# Editing a minibinder against a Desulfitobacteriaceae nucleotidase

The binder covers a surface of helices and loops on a nucleotidase from Desulfitobacteriaceae, where aromatic side chains lie among acidic ones. It is a 63-residue minibinder with two helices. Every structure and outcome here is computed, and none rests on a binding measurement.

Target sequence: MRIGVDIDGVVSDSYRAWVRELNGHFGTNILELKNYDMHLDFGVSWEAMGKYFDDNVAHLFDIPHPVAGAKEGIDKLIREGHEVVYVTARSLEEEKYTVRWLEKYKIPYEHILFTSFQCKVEYALHWKLEIFLEDYLGNAQAISEAGIPVLLLDASYNKGELPSGITRCQDWHEIIKEIRERSSYPKSASI

Starting binder: MSFAARMALQRIFQLLQAIARVRRRRRRSGRRGRHAADREFRELAERLARLAEEFAEYLRAQA

The two are predicted to dock like this:
């Protein structure tokens, strides 16, 4: 299958690492994110949050570890004949940091689409992606509405009921299981 | 474009998508569902208006 894969929160354990850094910088004690918009949890303006990222992007993109099971899962998908296409909200200006991080952890990458905070749906349709791995409900809903199934990796900021086109996965083990099951059955199967 | 500006644009886009979803749901709803959708629309529209004003001020300050 041709599989779309988000980076932050799916491959890179970005939000765990960033919460720790932001606690140090802003003098807070946030334990887990309740909001995808981190500045709301930290009680700061989006401008102050964005300036911190601007001033520290090289560090902030380097420090996360991979999500548990992500490297092994991606290796399995490629070995089983799937095509992995990364689709990230990061910008092309940040490409070198993203590539360096993937190489650091020996995570294979053939195709990386940098949307620069633009809509992922157009990229997913153009690349004919058959399933998409996401952690953000907004993107998951938009992609699912375009007819592309979504596997949502469970997180503190994506709780709640899901439409039938979106399946919640607790970890990469469940992601691999879902992809294997869907690869063995006709695409006409309903959820 | 700065990371801050890209974050604001991403959030604006997400609010617009959420508004579009609420409008579609309203068209398929009965009376109670329409009231809930109208409340959600007003909340999203107000958040969008505040963010748009903040973003405009941010951009002017960069000049």
């Amino acid at each position: 299958m041709r599989i779309g894969v988000d980076i932050d929160g799916v491959v890179s354990d970005s939000y765990r690492a960033w919460v720790r850094e932001l606690n140090g910088h802003f003098g807070t004690n946030i334990l887990e994110l309740k909001n995808y918009d981190m500045h709301l949890d930290f009680g700061v303006s989006w401008e102050a949050m964005g300036k911190y990222f601007d001033d520290n992007v090289a560090h902030l993109f380097d420090i996360p570890h991979p999500v548990a099971g992500a490297k092994e899962g991606i290796d399995k998908l490629i070995r089983e004949g799937h095509e992995v296409v990364y689709v990230t909200a990061r910008s092309l200006e940040e490409e070198k940091y993203t590539v360096r991080w993937l190489e650091k952890y020996k995570i294979p990458y053939e195709h990386i689409l940098f949307t620069s905070f633009q809509c992922k749906v157009e990229y997913a349709l153009h690349w004919k992606l058959e399933i998409f791995l996401e952690d953000y409900l907004g993107n998951a809903q938009a992609i699912s509405e375009a007819g592309i199934p979504v596997l949502l990796l469970d997180a503190s900021y994506n709780k709640g009921e899901l439409p039938s086109g979106i399946t919640r996965c607790q970890d990469w083990h469940e992601i691999i299981k879902e992809i294997r099951e869907r690869s063995s059955y006709p695409k006409s199967a309903s959820i | 474009m700065s990371f801050a500006a890209r974050m604001a644009l991403q959030r604006i886009f997400q609010l617009l998508q959420a508004i579009a979803r609420v409008r579609r749901r309203r068209r398929r709803s009965g009376r109670r569902g329409r009231h809930a959708a109208d409340r959600e629309f007003r909340e999203l529209a107000e958040r969008l208006a505040r963010l748009a004003e903040e973003f405009a001020e941010y951009l002017r300050a960069q000049a």

Each variant is built on and compared with the incumbent, the best design so far. Edits always refer to binder residues.

## 1. S2T/F3Y/F13E

Q: Binder S2 grazes target D54, and F13 rests on target C119. Binder F3 lies against target F53, D54, F61 and E94, with a backbone hydrogen bond to D54. What's the likely effect of S2T/F3Y/F13E?

A: Likely a gain in binding, so this becomes the incumbent. T2 and E13 keep their predecessors' contacts. Y3 holds on to F53, D54 and the hydrogen bond, but trades F61 and E94 for target F117. The new aromatic pairing may help, though no edit can be credited separately.

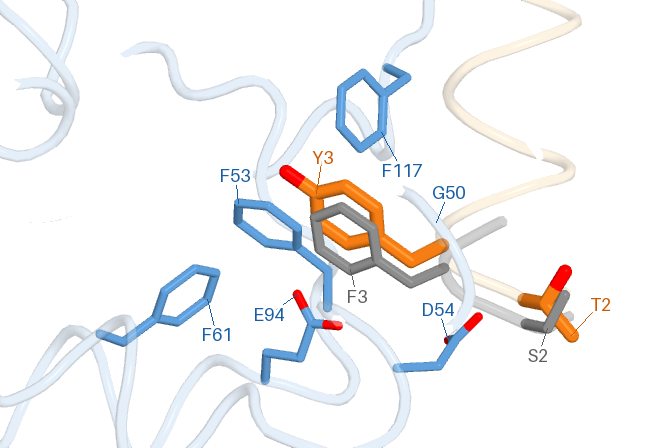
F3Y and S2T near target F53, D54 and F117, with old side chains gray, new ones orange and target residues blue. Only one of the repeated predictions is pictured each time, with dashes for its possible hydrogen bonds; only those that persist from model to model count as bonds in the text.

## 2. A8L/L51Q

Q: Binder A8 and L51, on different helices, both touch target W46. Would ordering A8L/L51Q give me a better binder than I have now?

A: No, the prediction is a far worse binder, with no reliable placement on the target. Leucine may crowd a space that fits alanine, or glutamine may be too polar a partner for the tryptophan ring.

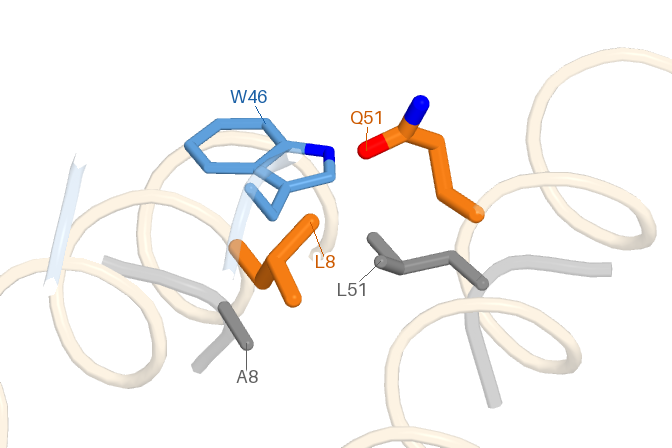
A8L and L51Q beside target W46.

## 3. R6K/E13L/R24N

Q: Binder R6 forms a salt bridge with target E94 and lies against S116 and F117. Binder E13 touches target C119, while R24 pairs with target E145. What's your verdict on R6K/E13L/R24N: a help, a hindrance, or neither?

A: A predicted hindrance, and the binding arrangement becomes uncertain. Asparagine cannot form a salt bridge, and lysine lacks arginine's flat, hydrogen-bonding tip. Either could matter, as could the leucine.

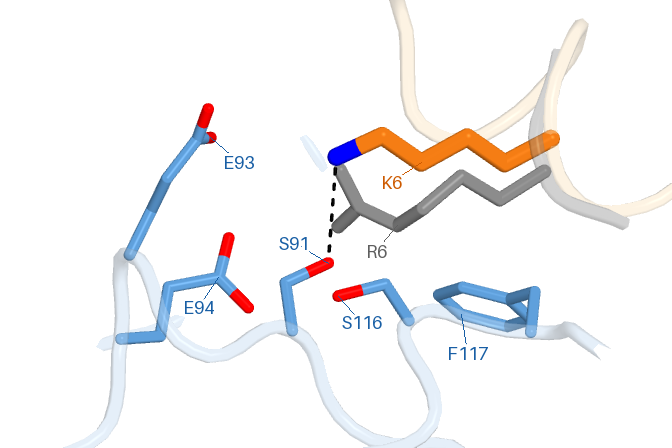
R6K near target E94, S116 and F117.

## 4. R6E/R21Q/F55L

Q: Binder R6 pairs with target E94. Binder R21 hydrogen-bonds to target Q141 and forms a salt bridge with E145, while F55 only brushes target W46. What's the likely effect of R6E/R21Q/F55L?

A: Likely a large loss in binding, with no dependable model of the complex. The edits put an acid where the binder faced E94 and remove a positive partner for E145, which plausibly spoils the charge match at both ends of the site.

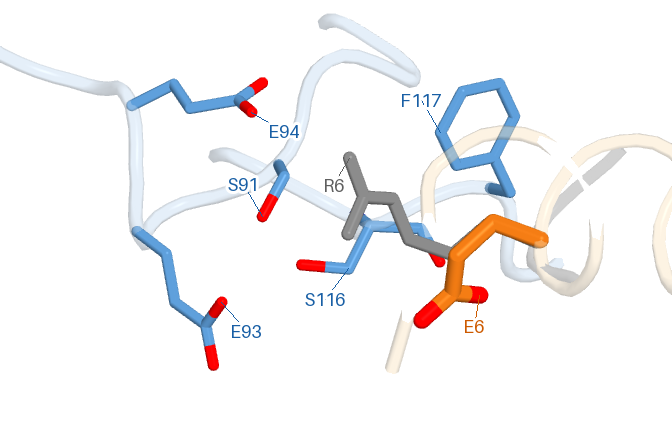
R6E near target E94, S116 and F117.

## 5. R6K/M7Q/R24K

Q: Binder R6 and R24 make salt bridges with target E94 and E145 respectively, and binder M7 rests on target F117. Would R6K/M7Q/R24K give me a better binder?

A: No, it is expected to bind far worse, and its position is unresolved. Both lysines keep the positive charge, so preserving charge is not enough here. Arginine's shape may matter, or polar glutamine may be a poor substitute for methionine.

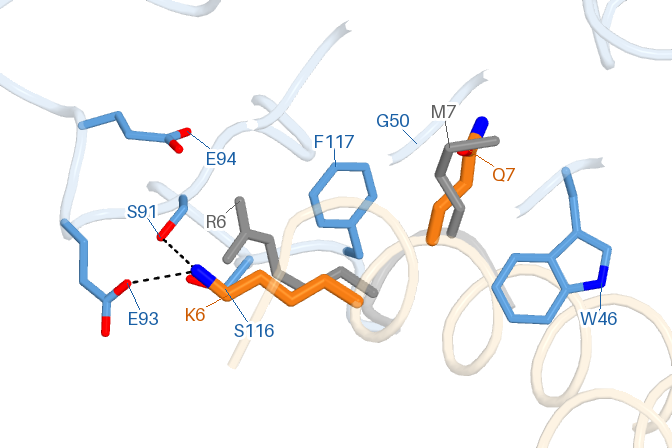
R6K and M7Q, with target W46, E94 and F117.

## 6. R11K/R24L/Y58F

Q: Binder R11 pairs with target D37, R24 pairs with target E145, and Y58 lies against target W46 and E47. Is R11K/R24L/Y58F a help, a hindrance, or neither?

A: A hindrance, by the prediction. K11 keeps the salt bridge to D37 and F58 keeps both neighbours, but L24 has no lasting contact with the target. The missing bridge to E145 is the most visible explanation, although the other edits may contribute.

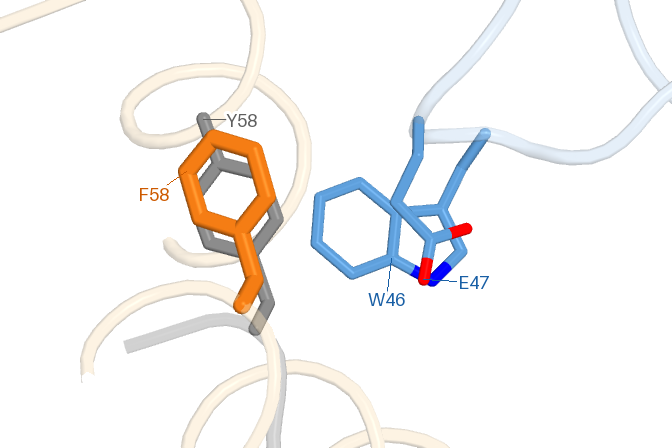
Y58F beside target W46 and E47.

## 7. T2S/Y3F/R6F

Q: Binder T2 grazes target D54, Y3 touches target F53, D54 and F117, and R6 pairs with target E94. What's the likely effect of T2S/Y3F/R6F?

A: Likely a large loss in binding, with no clear docking position. The first two edits restore residues that allowed a defined interface in the starting design. Suspicion therefore falls mainly on R6F, whose ring offers E94 no charge partner.

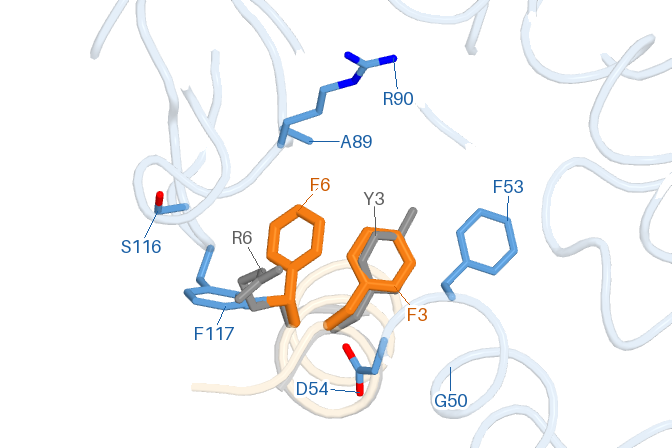
Y3F and R6F near target F53, D54 and F117.

## 8. A8S/E13A/R24K

Q: Binder A8 sits against target W46, E13 touches target C119, and R24 reaches target E145. Would ordering A8S/E13A/R24K get me a better binder?

A: No, a far worse one is predicted, without a trustworthy bound structure. Serine is small, so crowding is an unlikely cause, but its hydroxyl may be unwelcome against W46. The shorter side chains at 13 and 24 could also lose their reach.

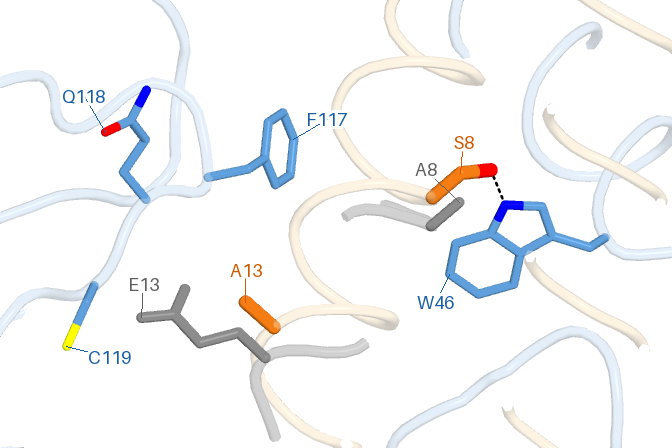
A8S and E13A, with target W46, F117 and C119.

## 9. M7K/E13Y/R21M

Q: Binder M7 contacts target F117, E13 contacts target C119, and R21 engages target Q141 and E145. What's your verdict on M7K/E13Y/R21M?

A: A major hindrance to predicted binding, leaving the placement in doubt. Lysine brings charge to a nonpolar contact, tyrosine adds bulk, and methionine cannot reproduce R21's polar bonds. Their separate effects are unknown.

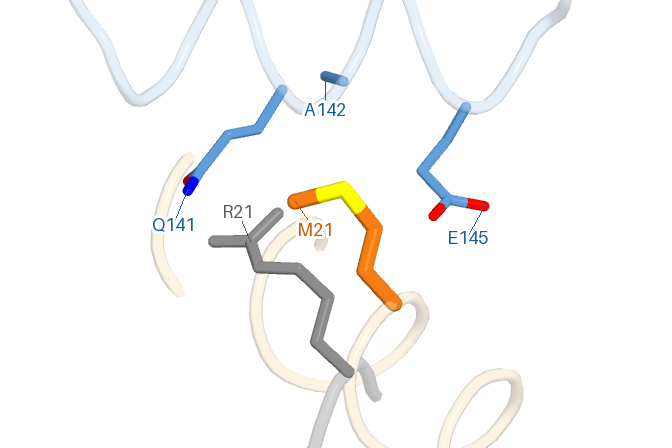
R21M near target Q141, A142 and E145.

## 10. Q17R/R47Q

Q: Binder Q17 makes only glancing contact with target C119, G138 and A142, while binder R47 has no consistent target contact. What's the likely effect of Q17R/R47Q?

A: Likely a gain in binding, and both edits pass into the new incumbent. R17 settles against A142, Q47 stays clear of the target, and binder M7 now touches target M49. Arginine's long carbon stem may cover A142 better, though an indirect benefit from R47Q remains possible.

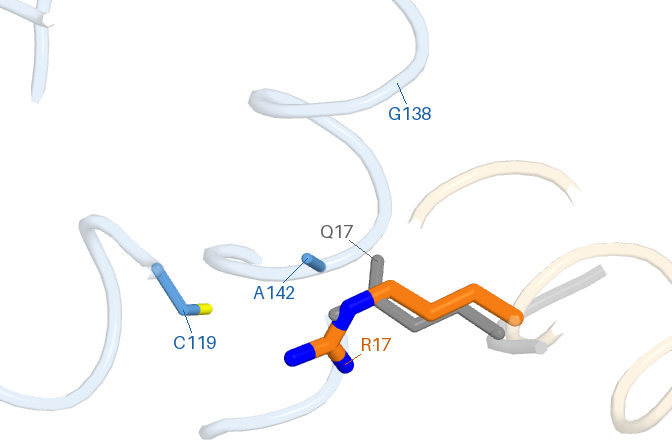
Q17R near target C119, G138 and A142.

## 11. R6K/E54Y

Q: Binder R6 pairs with target E94 and touches F117. Binder E54 lies against target W46 and hydrogen-bonds to it, but sits near the like charge of target E47. Would R6K/E54Y give me a better binder?

A: No, the computed result is far worse, with no convincing bound arrangement. Tyrosine removes the like-charge pairing but may disrupt the hydrogen bond to W46. R6K also appears in variants 3 and 5, both predicted losses, so E54Y cannot be judged separately.

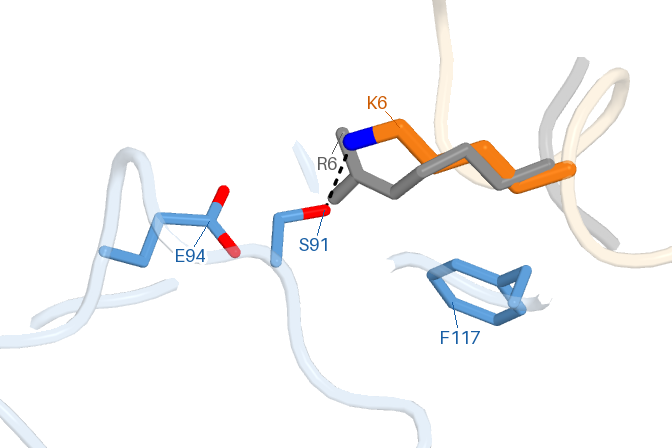
R6K near target S91, E94 and F117.

## 12. R11Y/L51K

Q: Binder R11 makes a salt bridge with target D37, and binder L51 leans on target W46. Does R11Y/L51K help, hinder, or do neither?

A: It is predicted to hinder greatly, and the complex cannot be modelled with confidence. As in variant 2, a polar side chain replaces L51, hinting that W46 needs a hydrophobic neighbour there. A rigid tyrosine at 11 may also fit badly.

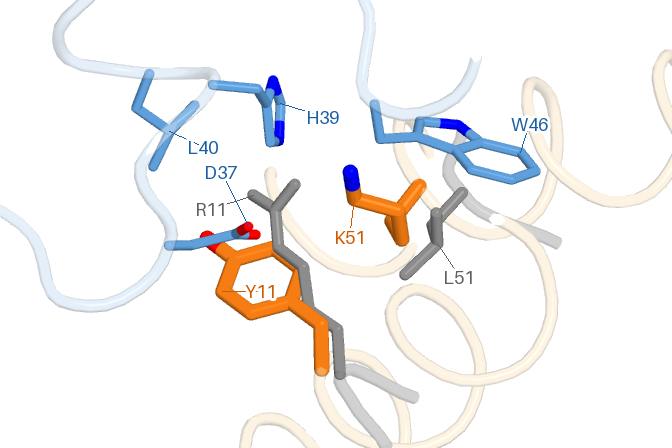
L51K and R11Y near target D37, H39 and W46.

## 13. R11M

Q: Binder R11, on the first helix, pairs with target D37. What's the likely effect of R11M alone?

A: Likely a large gain in binding, making this the incumbent. M11 gives up the salt bridge but nestles against target D37, H39 and W46. An exposed salt bridge competes with water and can be worth little, so burying a nonpolar side chain against these rings probably pays more. Methionine is uncharged, unlike the lysine tried here, and more flexible than the tyrosine. This result also shows that losing the bridge need not explain variant 12.

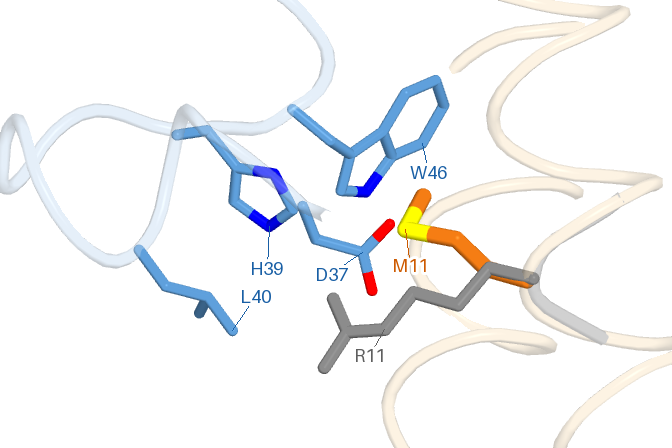
R11M near target D37, H39, L40 and W46.

## 14. R50K/E53R

Q: Binder R50 and E53 sit on the second helix, and neither keeps contact with the target. Would ordering R50K/E53R give me a better binder?

A: No, the prediction is a roughly equivalent binder, so the incumbent stays. Neither new residue engages the target, which probably explains why even a charge reversal makes little difference.

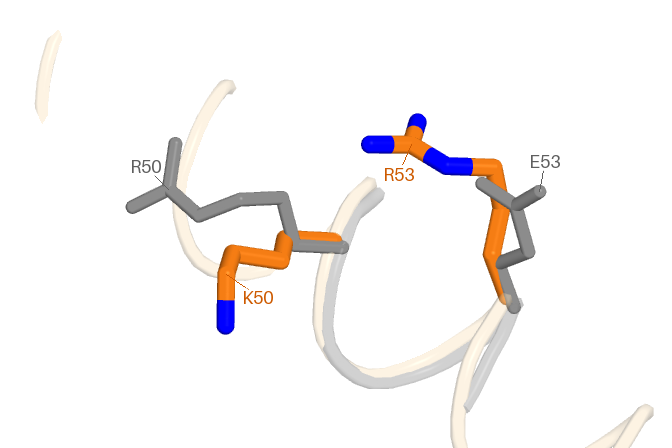
R50K and E53R, with no target residue close enough to be drawn.

## 15. Y58E

Q: Binder Y58, on the second helix, rests against target W46. Is Y58E a help, a hindrance, or neither?

A: A large predicted hindrance. E58 still touches W46, so the contacts alone do not explain it. Glutamate probably covers the tryptophan less well than an aromatic ring does, and its charge may be unwelcome near target E47.

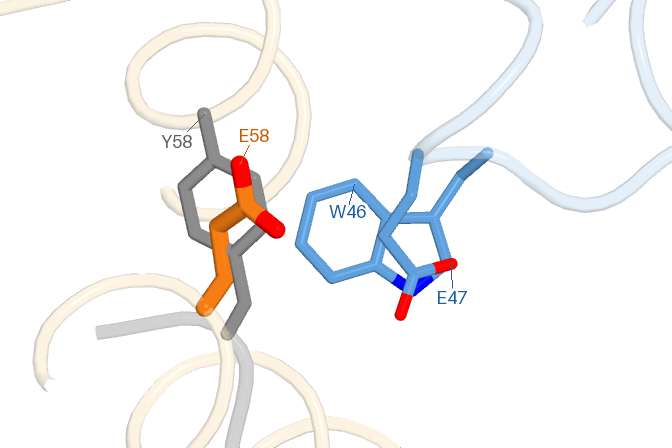
Y58E beside target W46 and E47.

## 16. Y58R

Q: The incumbent still has Y58 against target W46. What's the likely effect of Y58R?

A: Likely a large loss in binding, even though R58 touches both W46 and E47. Since either charge fares badly, repulsion from E47 cannot be the general explanation. The position more likely needs a neutral aromatic ring. Phenylalanine keeps the ring and its contacts in variant 6, but the accompanying edits leave its own effect unknown.

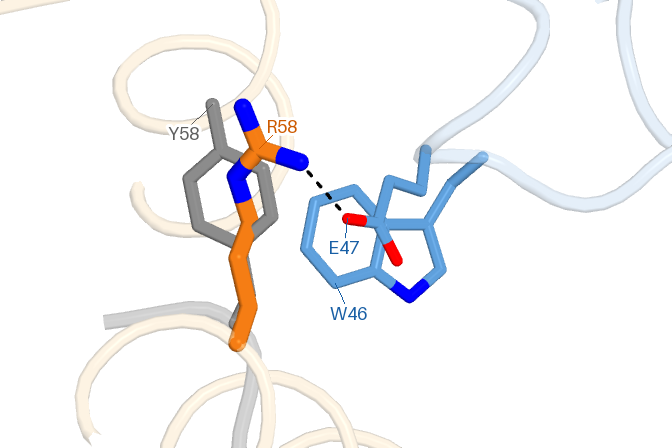
Y58R beside target W46 and E47.

## The best design and what the target wants

The best design is variant 13, which carries S2T/F3Y/R11M/F13E/Q17R/R47Q. It is predicted to bind far better than the start, with a confidently modelled interface.

Final binder: MTYAARMALQMIEQLLRAIARVRRRRRRSGRRGRHAADREFRELAEQLARLAEEFAEYLRAQA

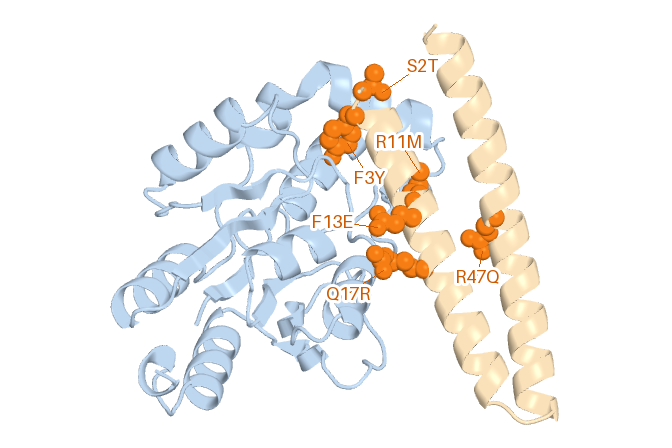
The whole final complex, with the target pale blue, the binder pale orange and side chains that differ from the start as orange spheres.

The predictions favor surrounding target W46 with mostly nonpolar side chains: small A4 and A8, flexible M11, hydrophobic L51 and aromatic Y58, with binder E54 supplying a hydrogen bond. The firmest evidence comes from single edits, which support methionine over arginine at 11 and tyrosine over glutamate or arginine at 58. Nearby, binder Y3 meets target F53 and F117, and M7 meets target M49.

Elsewhere the predictions favor arginines: binder R6 for target E94, R21 for Q141 and E145, R24 for E145, and R17 over A142. These preferences come from grouped edits and are less certain. On the same footing, they argue against lysine in place of R6 or R24, polar replacements at 7 and 51, and either leucine or serine at 8.